Mutating a helical minibinder against dethiobiotin synthetase BioD

A binder at this site has to cover a patch of leucines, isoleucines and valine while accommodating the asparagine and histidine among them and the charged residues nearby. Burying hydrocarbon is generally favorable, but a polar group stripped of water needs a new hydrogen-bond partner. The target was the ATP-dependent dethiobiotin synthetase BioD from Desulfurobacteriaceae, an enzyme of biotin synthesis. All structures and effects on binding described here came from computer prediction, and none was measured in a lab.

Target sequence: MILVTGTDTGVGKTFVTVSILRYMKNIGRNICALKIVETGCRPICEDARKISAVCKESIDPIYSFKTPVAPSVAAEIENKEISIEKIKERILSFSKNYEETLFEGAGGLLVPIREKYTFLDLAKELNMEVLVVALNKLGVINHTLLTVRICQLEGVNVKGVILNHRGDVDESSRTNYKTLKELLNVPIYLFSKPEDVEAFVHLIFPE

Starting 68-residue binder: GITDKDIAELVDLTIEVYKYYKKEDIPPEDEAEIVYILTVGISGPKDYEEFEKMKEKLKEYIEKFKKQ

In the starting model, the binder's first helix lay mainly along the target helix that includes Ile141 through Glu154, and its second helix covered the target loop from Leu110 to Pro112. Each round mutated the best binder so far, called the reference, and was compared with it.

Round 1 tried Ile42→Leu in the second helix, where isoleucine rested against target Leu146 and made a backbone hydrogen bond to target Asn142. After this mutation, the binder was predicted to hold on about as tightly as the reference. Leucine kept the Leu146 contact, while its backbone bonded to target His143 instead. The two isomers apparently filled the space similarly, and the starting design remained the reference.

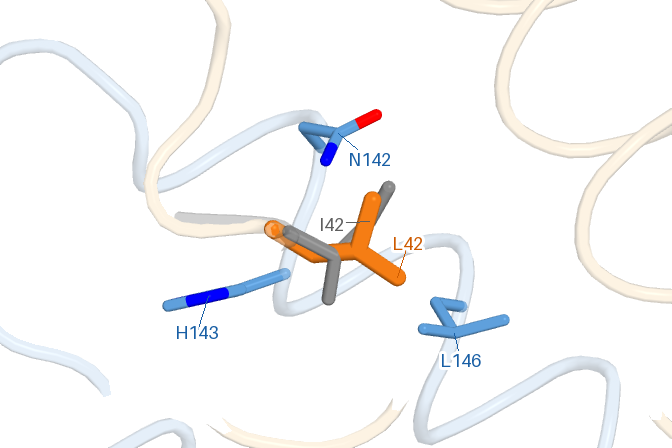
Ile42→Leu beside target Asn142, His143 and Leu146, with the old side chain gray, the new one orange and target residues blue. Only one of the repeated predictions is pictured each time, with dashes for its possible hydrogen bonds; the description keeps to bonds found in a majority of the models.

Round 2 combined Val11→Pro/Leu38→Val/Thr39→Ile. Val11 in the first helix touched target Asn142 and Leu145. In the second helix, Leu38 and Thr39 both met target Leu110, with Thr39 also reaching target Val111. The predicted complex was far looser than with the reference, and the variant was dropped. It could not be placed reliably on the target, so its contacts were unknown. Proline inside a helix was an obvious suspect, though reshaping two packing side chains could also have contributed.

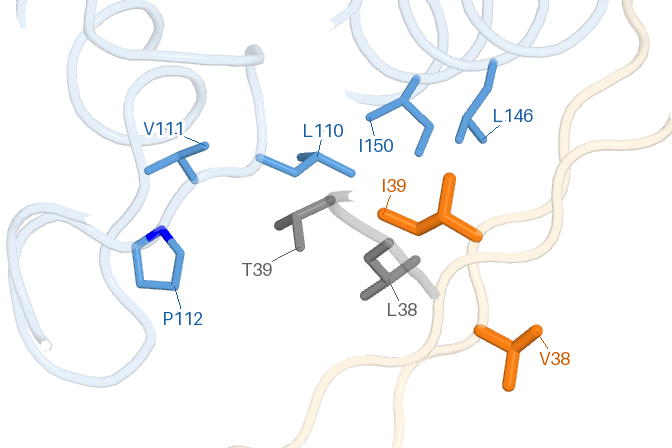
Thr39→Ile and Leu38→Val, overlaid on the reference pose near target Leu110, Val111 and Pro112.

Round 3 brought Asp4→Asn/Ile15→Ser/Leu38→Pro. In the first helix, Asp4 leaned on target Leu183 near the like-charged target Glu182, and Ile15 lay against target Arg149. Leu38 covered target Leu110. Predicted binding went down sharply, again without a trustworthy bound arrangement, and the reference stood. Proline may have distorted the second helix, and serine offered much less nonpolar surface than isoleucine, but the effects could not be separated.

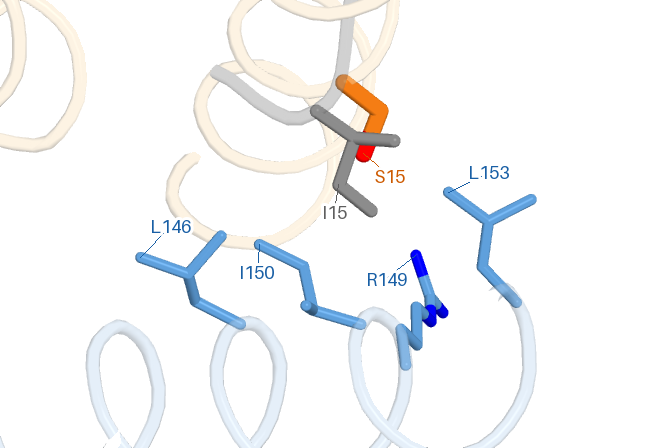
Ile15→Ser, overlaid on the reference pose near target Leu146, Arg149, Ile150 and Leu153.

Round 4 tested Lys22→Arg/Val40→Glu/Ser43→Gly. Lys22, late in the first helix, formed a salt bridge with target Asp121. In the second helix, Val40 had no consistent partner, and Ser43 only grazed target Leu138, Gly139, Asn142 and His143. With these mutations, computed binding went up, and the variant became the reference. Arg22 kept the salt bridge, Glu40 brushed target Asp8 and His143, and the Gly43 backbone bonded to that histidine. Binder Ile15 also picked up target Leu146. Removing the serine side chain may have let the backbone approach more closely, although no mutation could be credited alone.

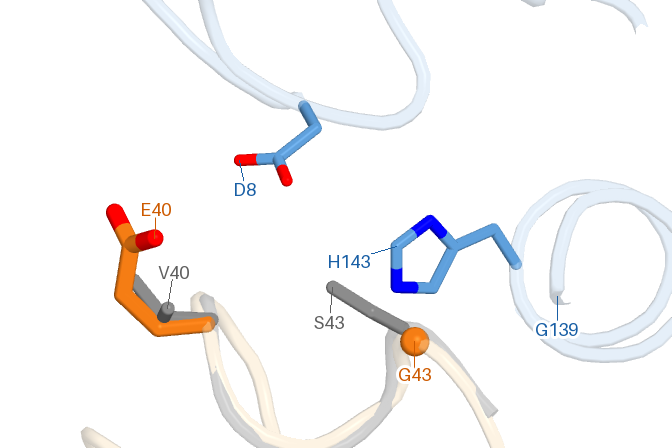
Ser43→Gly and Val40→Glu with target Asp8, Gly139 and His143.

Round 5 made Pro45→Val in the loop after the second helix, where proline had no lasting contact with the target. Afterward, the binder was predicted to hold on far more tightly than the reference, and the mutation was carried forward. Val45 made a backbone hydrogen bond to target Asn142. Binder Thr39 gained a backbone bond to target His143, and binder Lys46 settled against target Leu138. A few contacts lapsed, including a backbone bond from binder Ile42 to target His143. Proline has no amide hydrogen and restricts backbone rotation, so replacing it probably supplied a donor and let the loop adjust. Whether valine itself mattered was untested.

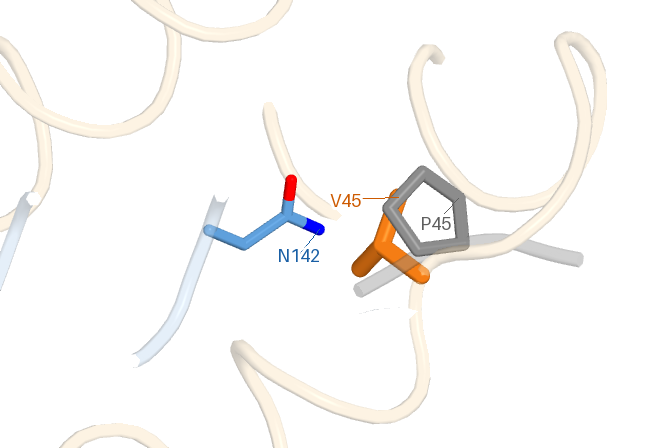
Pro45→Val with target Asn142.

Round 6 paired Val11→Met/Val35→Ala. Val11 now sat against target Leu145 and Leu146, while Val35 in the second helix covered target Pro112. The modelled complex was far looser than with the reference, so neither was kept. Met11 touched both leucines plus target Asn142, but Ala35 had no stable contact. Binder Thr39 left target Val111, and binder Arg22 and Glu24 lost hydrogen bonds to target Lys116. New salt bridges to target Glu154 and Lys116 evidently did not compensate. Methionine may have crowded the interface, alanine may have left a gap, or both.

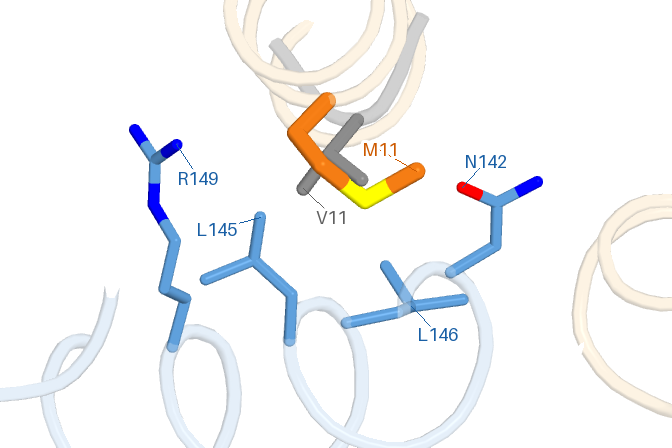
Val11→Met with target Asn142, Leu145, Leu146 and Arg149.

Round 7 introduced Asp4→Asn/Tyr20→Phe/Thr39→Ser. Asp4 still lay by target Glu182 and Leu183, and Tyr20 in the first helix had no regular partner. Thr39 contacted target Leu110 and Val111 and bonded through its backbone to target His143. Predicted binding went down, and the reference stayed. Asn4 kept the leucine contact and Phe20 remained uninvolved, but Ser39 only skimmed target Thr7 and His143, and binder Leu38 lost target Leu110. The missing threonine methyl group was a plausible cause, since packing against that loop fell away.

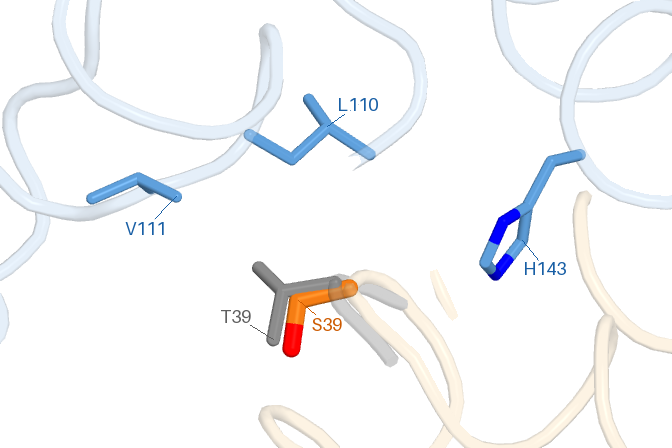
Thr39→Ser with target Leu110, Val111 and His143.

Round 8 tried Tyr21→Phe/Lys46→Leu. Tyr21 in the first helix lay against target Lys116 and made a backbone hydrogen bond to it, while Lys46 in the loop touched target Leu138. With this pair, computed binding stayed put, as did the reference. All those contacts survived, suggesting that neither the tyrosine hydroxyl nor the lysine charge was contributing much.

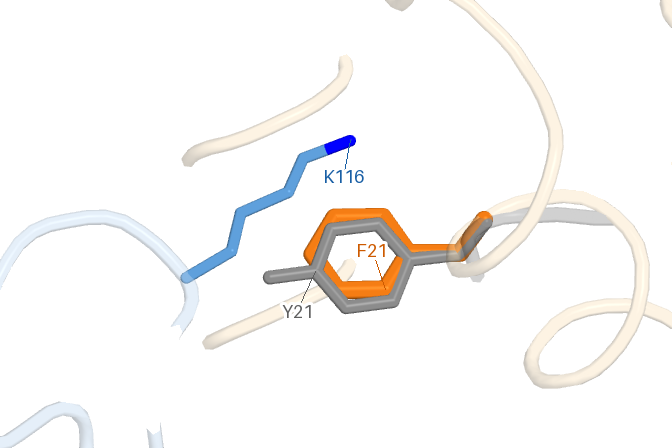
Tyr21→Phe with target Lys116.

Round 9 combined Arg22→Lys/Thr39→Ser. Arg22 paired with target Asp121 and bonded to the backbone of target Lys116, while Thr39 met target Leu110, Val111 and His143. After these mutations, the binder was expected to hold on more loosely than the reference, and it was set aside. Lys22 preserved both arginine interactions, whereas Ser39 made only glancing contacts, and binder Tyr18 slipped off target Leu153. Both variants containing Ser39 had now lost loop packing and fared worse, which implicated the methyl group without isolating it.

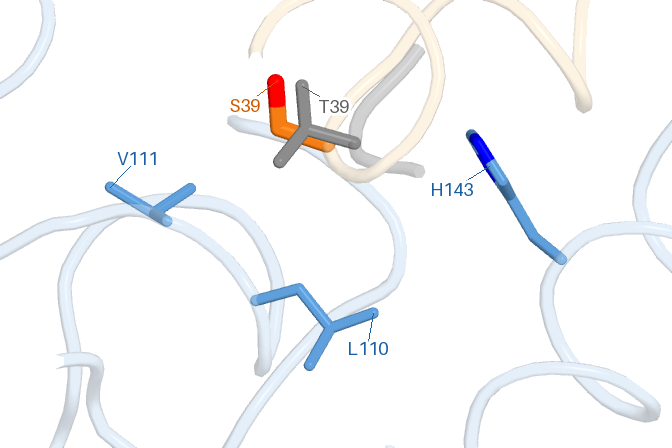
Thr39→Ser beside target Leu110, Val111 and His143.

Round 10 tested Ala8→Val/Lys46→Val. Ala8 in the first helix lightly touched target Leu145 and Arg149, and Lys46 rested on target Leu138. The complex was predicted to be tighter, and this variant became the reference. Val8 grazed target Leu145 and Leu183, and Val46 stayed on target Leu138. Binder Glu40 gained a backbone bond to target His143 and was no longer near the negative charge of target Asp8. Reduced repulsion or a better nonpolar fit may have helped. Leucine at position 46 had brought no gain in round 8, so simply making that position hydrophobic seemed insufficient.

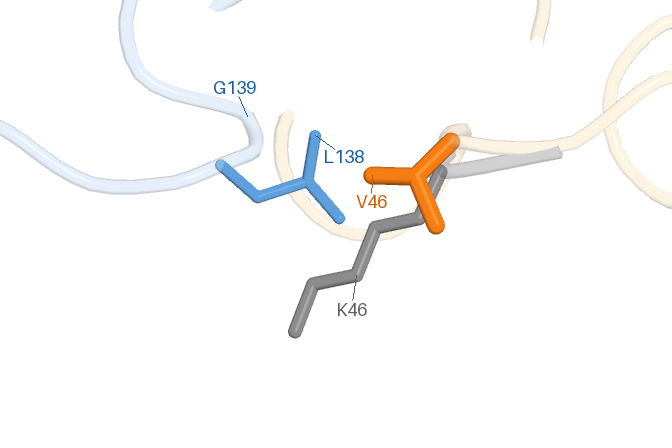
Lys46→Val with target Leu138 and Gly139.

Round 11 made Asp4→Asn alone, replacing a carboxylate close to target Glu182. Predicted binding stayed put, and aspartate was retained. Asn4 removed the like-charge pairing and leaned on target Leu183. Perhaps water already screened the repulsion at this end of the helix. The result also made this mutation an unlikely culprit in rounds 3 and 7.

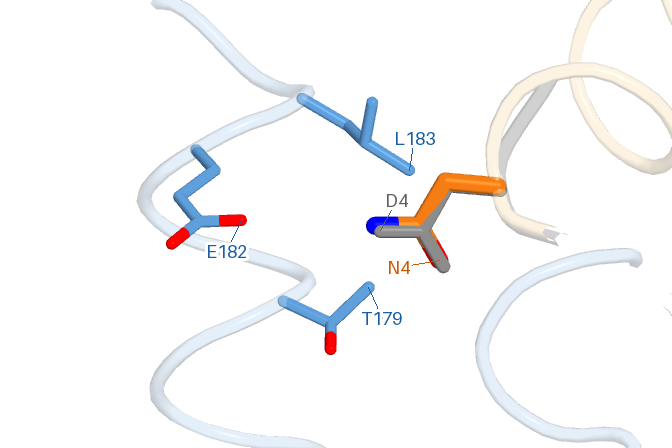
Asp4→Asn with target Thr179, Glu182 and Leu183.

Round 12 brought Asp4→Asn/Lys19→Gln/Glu31→Arg. Asp4 neighbored target Glu182, Lys19 in the first helix lay on target Leu153, and Glu31 in the second just reached target Lys116. With all three made, modelled binding was about unchanged, and none was adopted. Asn4 again met target Leu183, Gln19 kept target Leu153, and Arg31 found no consistent partner. The contact at position 19 probably relied on methylene groups, which lysine and glutamine both offer.

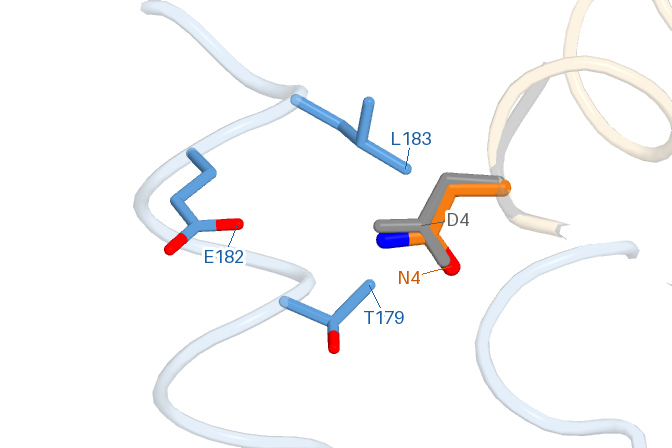
Asp4→Asn beside target Thr179, Glu182 and Leu183.

Round 13 tried Ile15→Val, shortening the side chain that lay against target Arg149. The binder was predicted to hold on about as tightly as the reference, which was kept. Val15 only brushed target Leu146, Arg149, Ile150 and Leu153, so close packing on the arginine appeared dispensable.

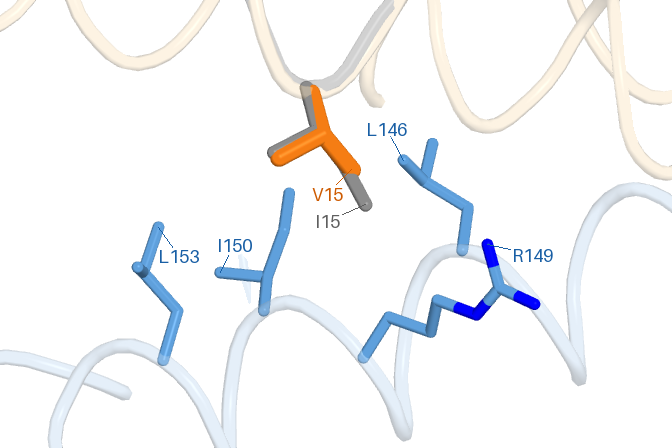
Ile15→Val with target Leu146, Arg149, Ile150 and Leu153.

Round 14 isolated Glu31→Arg, reversing a charge in marginal contact with target Lys116. The computed complex was likely no different from the reference, and glutamate stayed. Arg31 likewise only grazed that lysine, while binder Arg22 lost its hydrogen bond to the lysine's backbone. Position 31 was presumably too peripheral for its charge to matter.

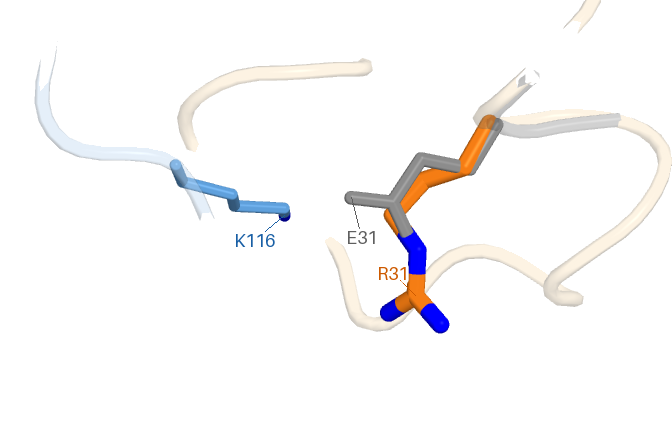
Glu31→Arg with target Lys116.

Round 15 made Tyr21→Met, where tyrosine had both packing and a backbone hydrogen bond with target Lys116. Predicted binding held level, leaving the reference in place. Met21 had no persistent contact, and binder Glu24 lost its backbone bond to target Lys116, but binder Glu31 formed a salt bridge with that lysine. One interaction may have substituted for the others.

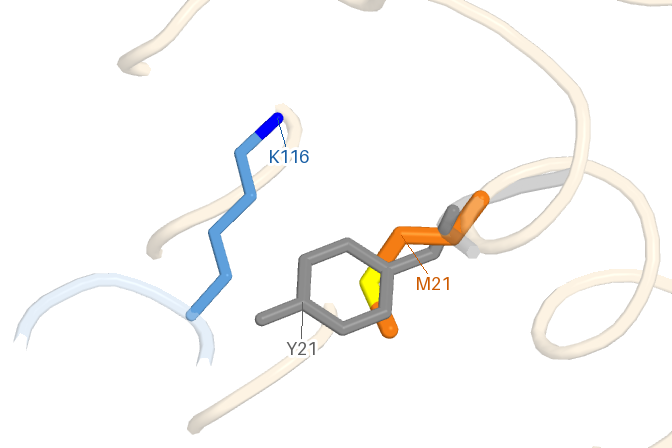
Tyr21→Met with target Lys116.

The best design overall came from round 10 and carried Ala8→Val/Lys22→Arg/Val40→Glu/Ser43→Gly/Pro45→Val/Lys46→Val. It was predicted to bind far better than the start, with a confidently modelled interface.

Final sequence: GITDKDIVELVDLTIEVYKYYRKEDIPPEDEAEIVYILTEGIGGVVDYEEFEKMKEKLKEYIEKFKKQ

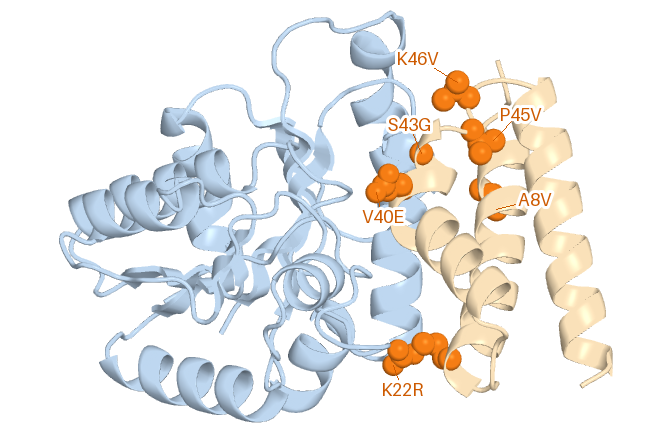
The whole final complex, with the target pale blue, the binder pale orange and side chains that differ from the start as orange spheres.

For this target, the predictions favored a largely nonpolar first-helix face, with binder Ile7, Val11, Thr14 and Tyr18 along the target helix, and salt bridges from binder Asp12 and Arg22 to target Arg149 and Asp121. Several of those positions were never varied, so their roles rested on modelled contacts alone. On the second helix, the predictions favored Val35, Leu38 and Thr39, which supplied enough hydrocarbon to cover target Leu110 through Pro112, and isoleucine or leucine at position 42. Target Asn142 and His143 were best served by backbone hydrogen bonds from binder positions 40 to 45, with glycine at 43 and, most clearly, valine in place of proline at 45. Binder Val46 covered target Leu138 alongside them.

Binder positions 4, 19, 21 and 31 tolerated the replacements tried, and position 15 accepted valine. The predictions argued against proline in either helix, serine at 39, and enlarging position 11 while shrinking 35, though each of those warnings came from mutations made in combination.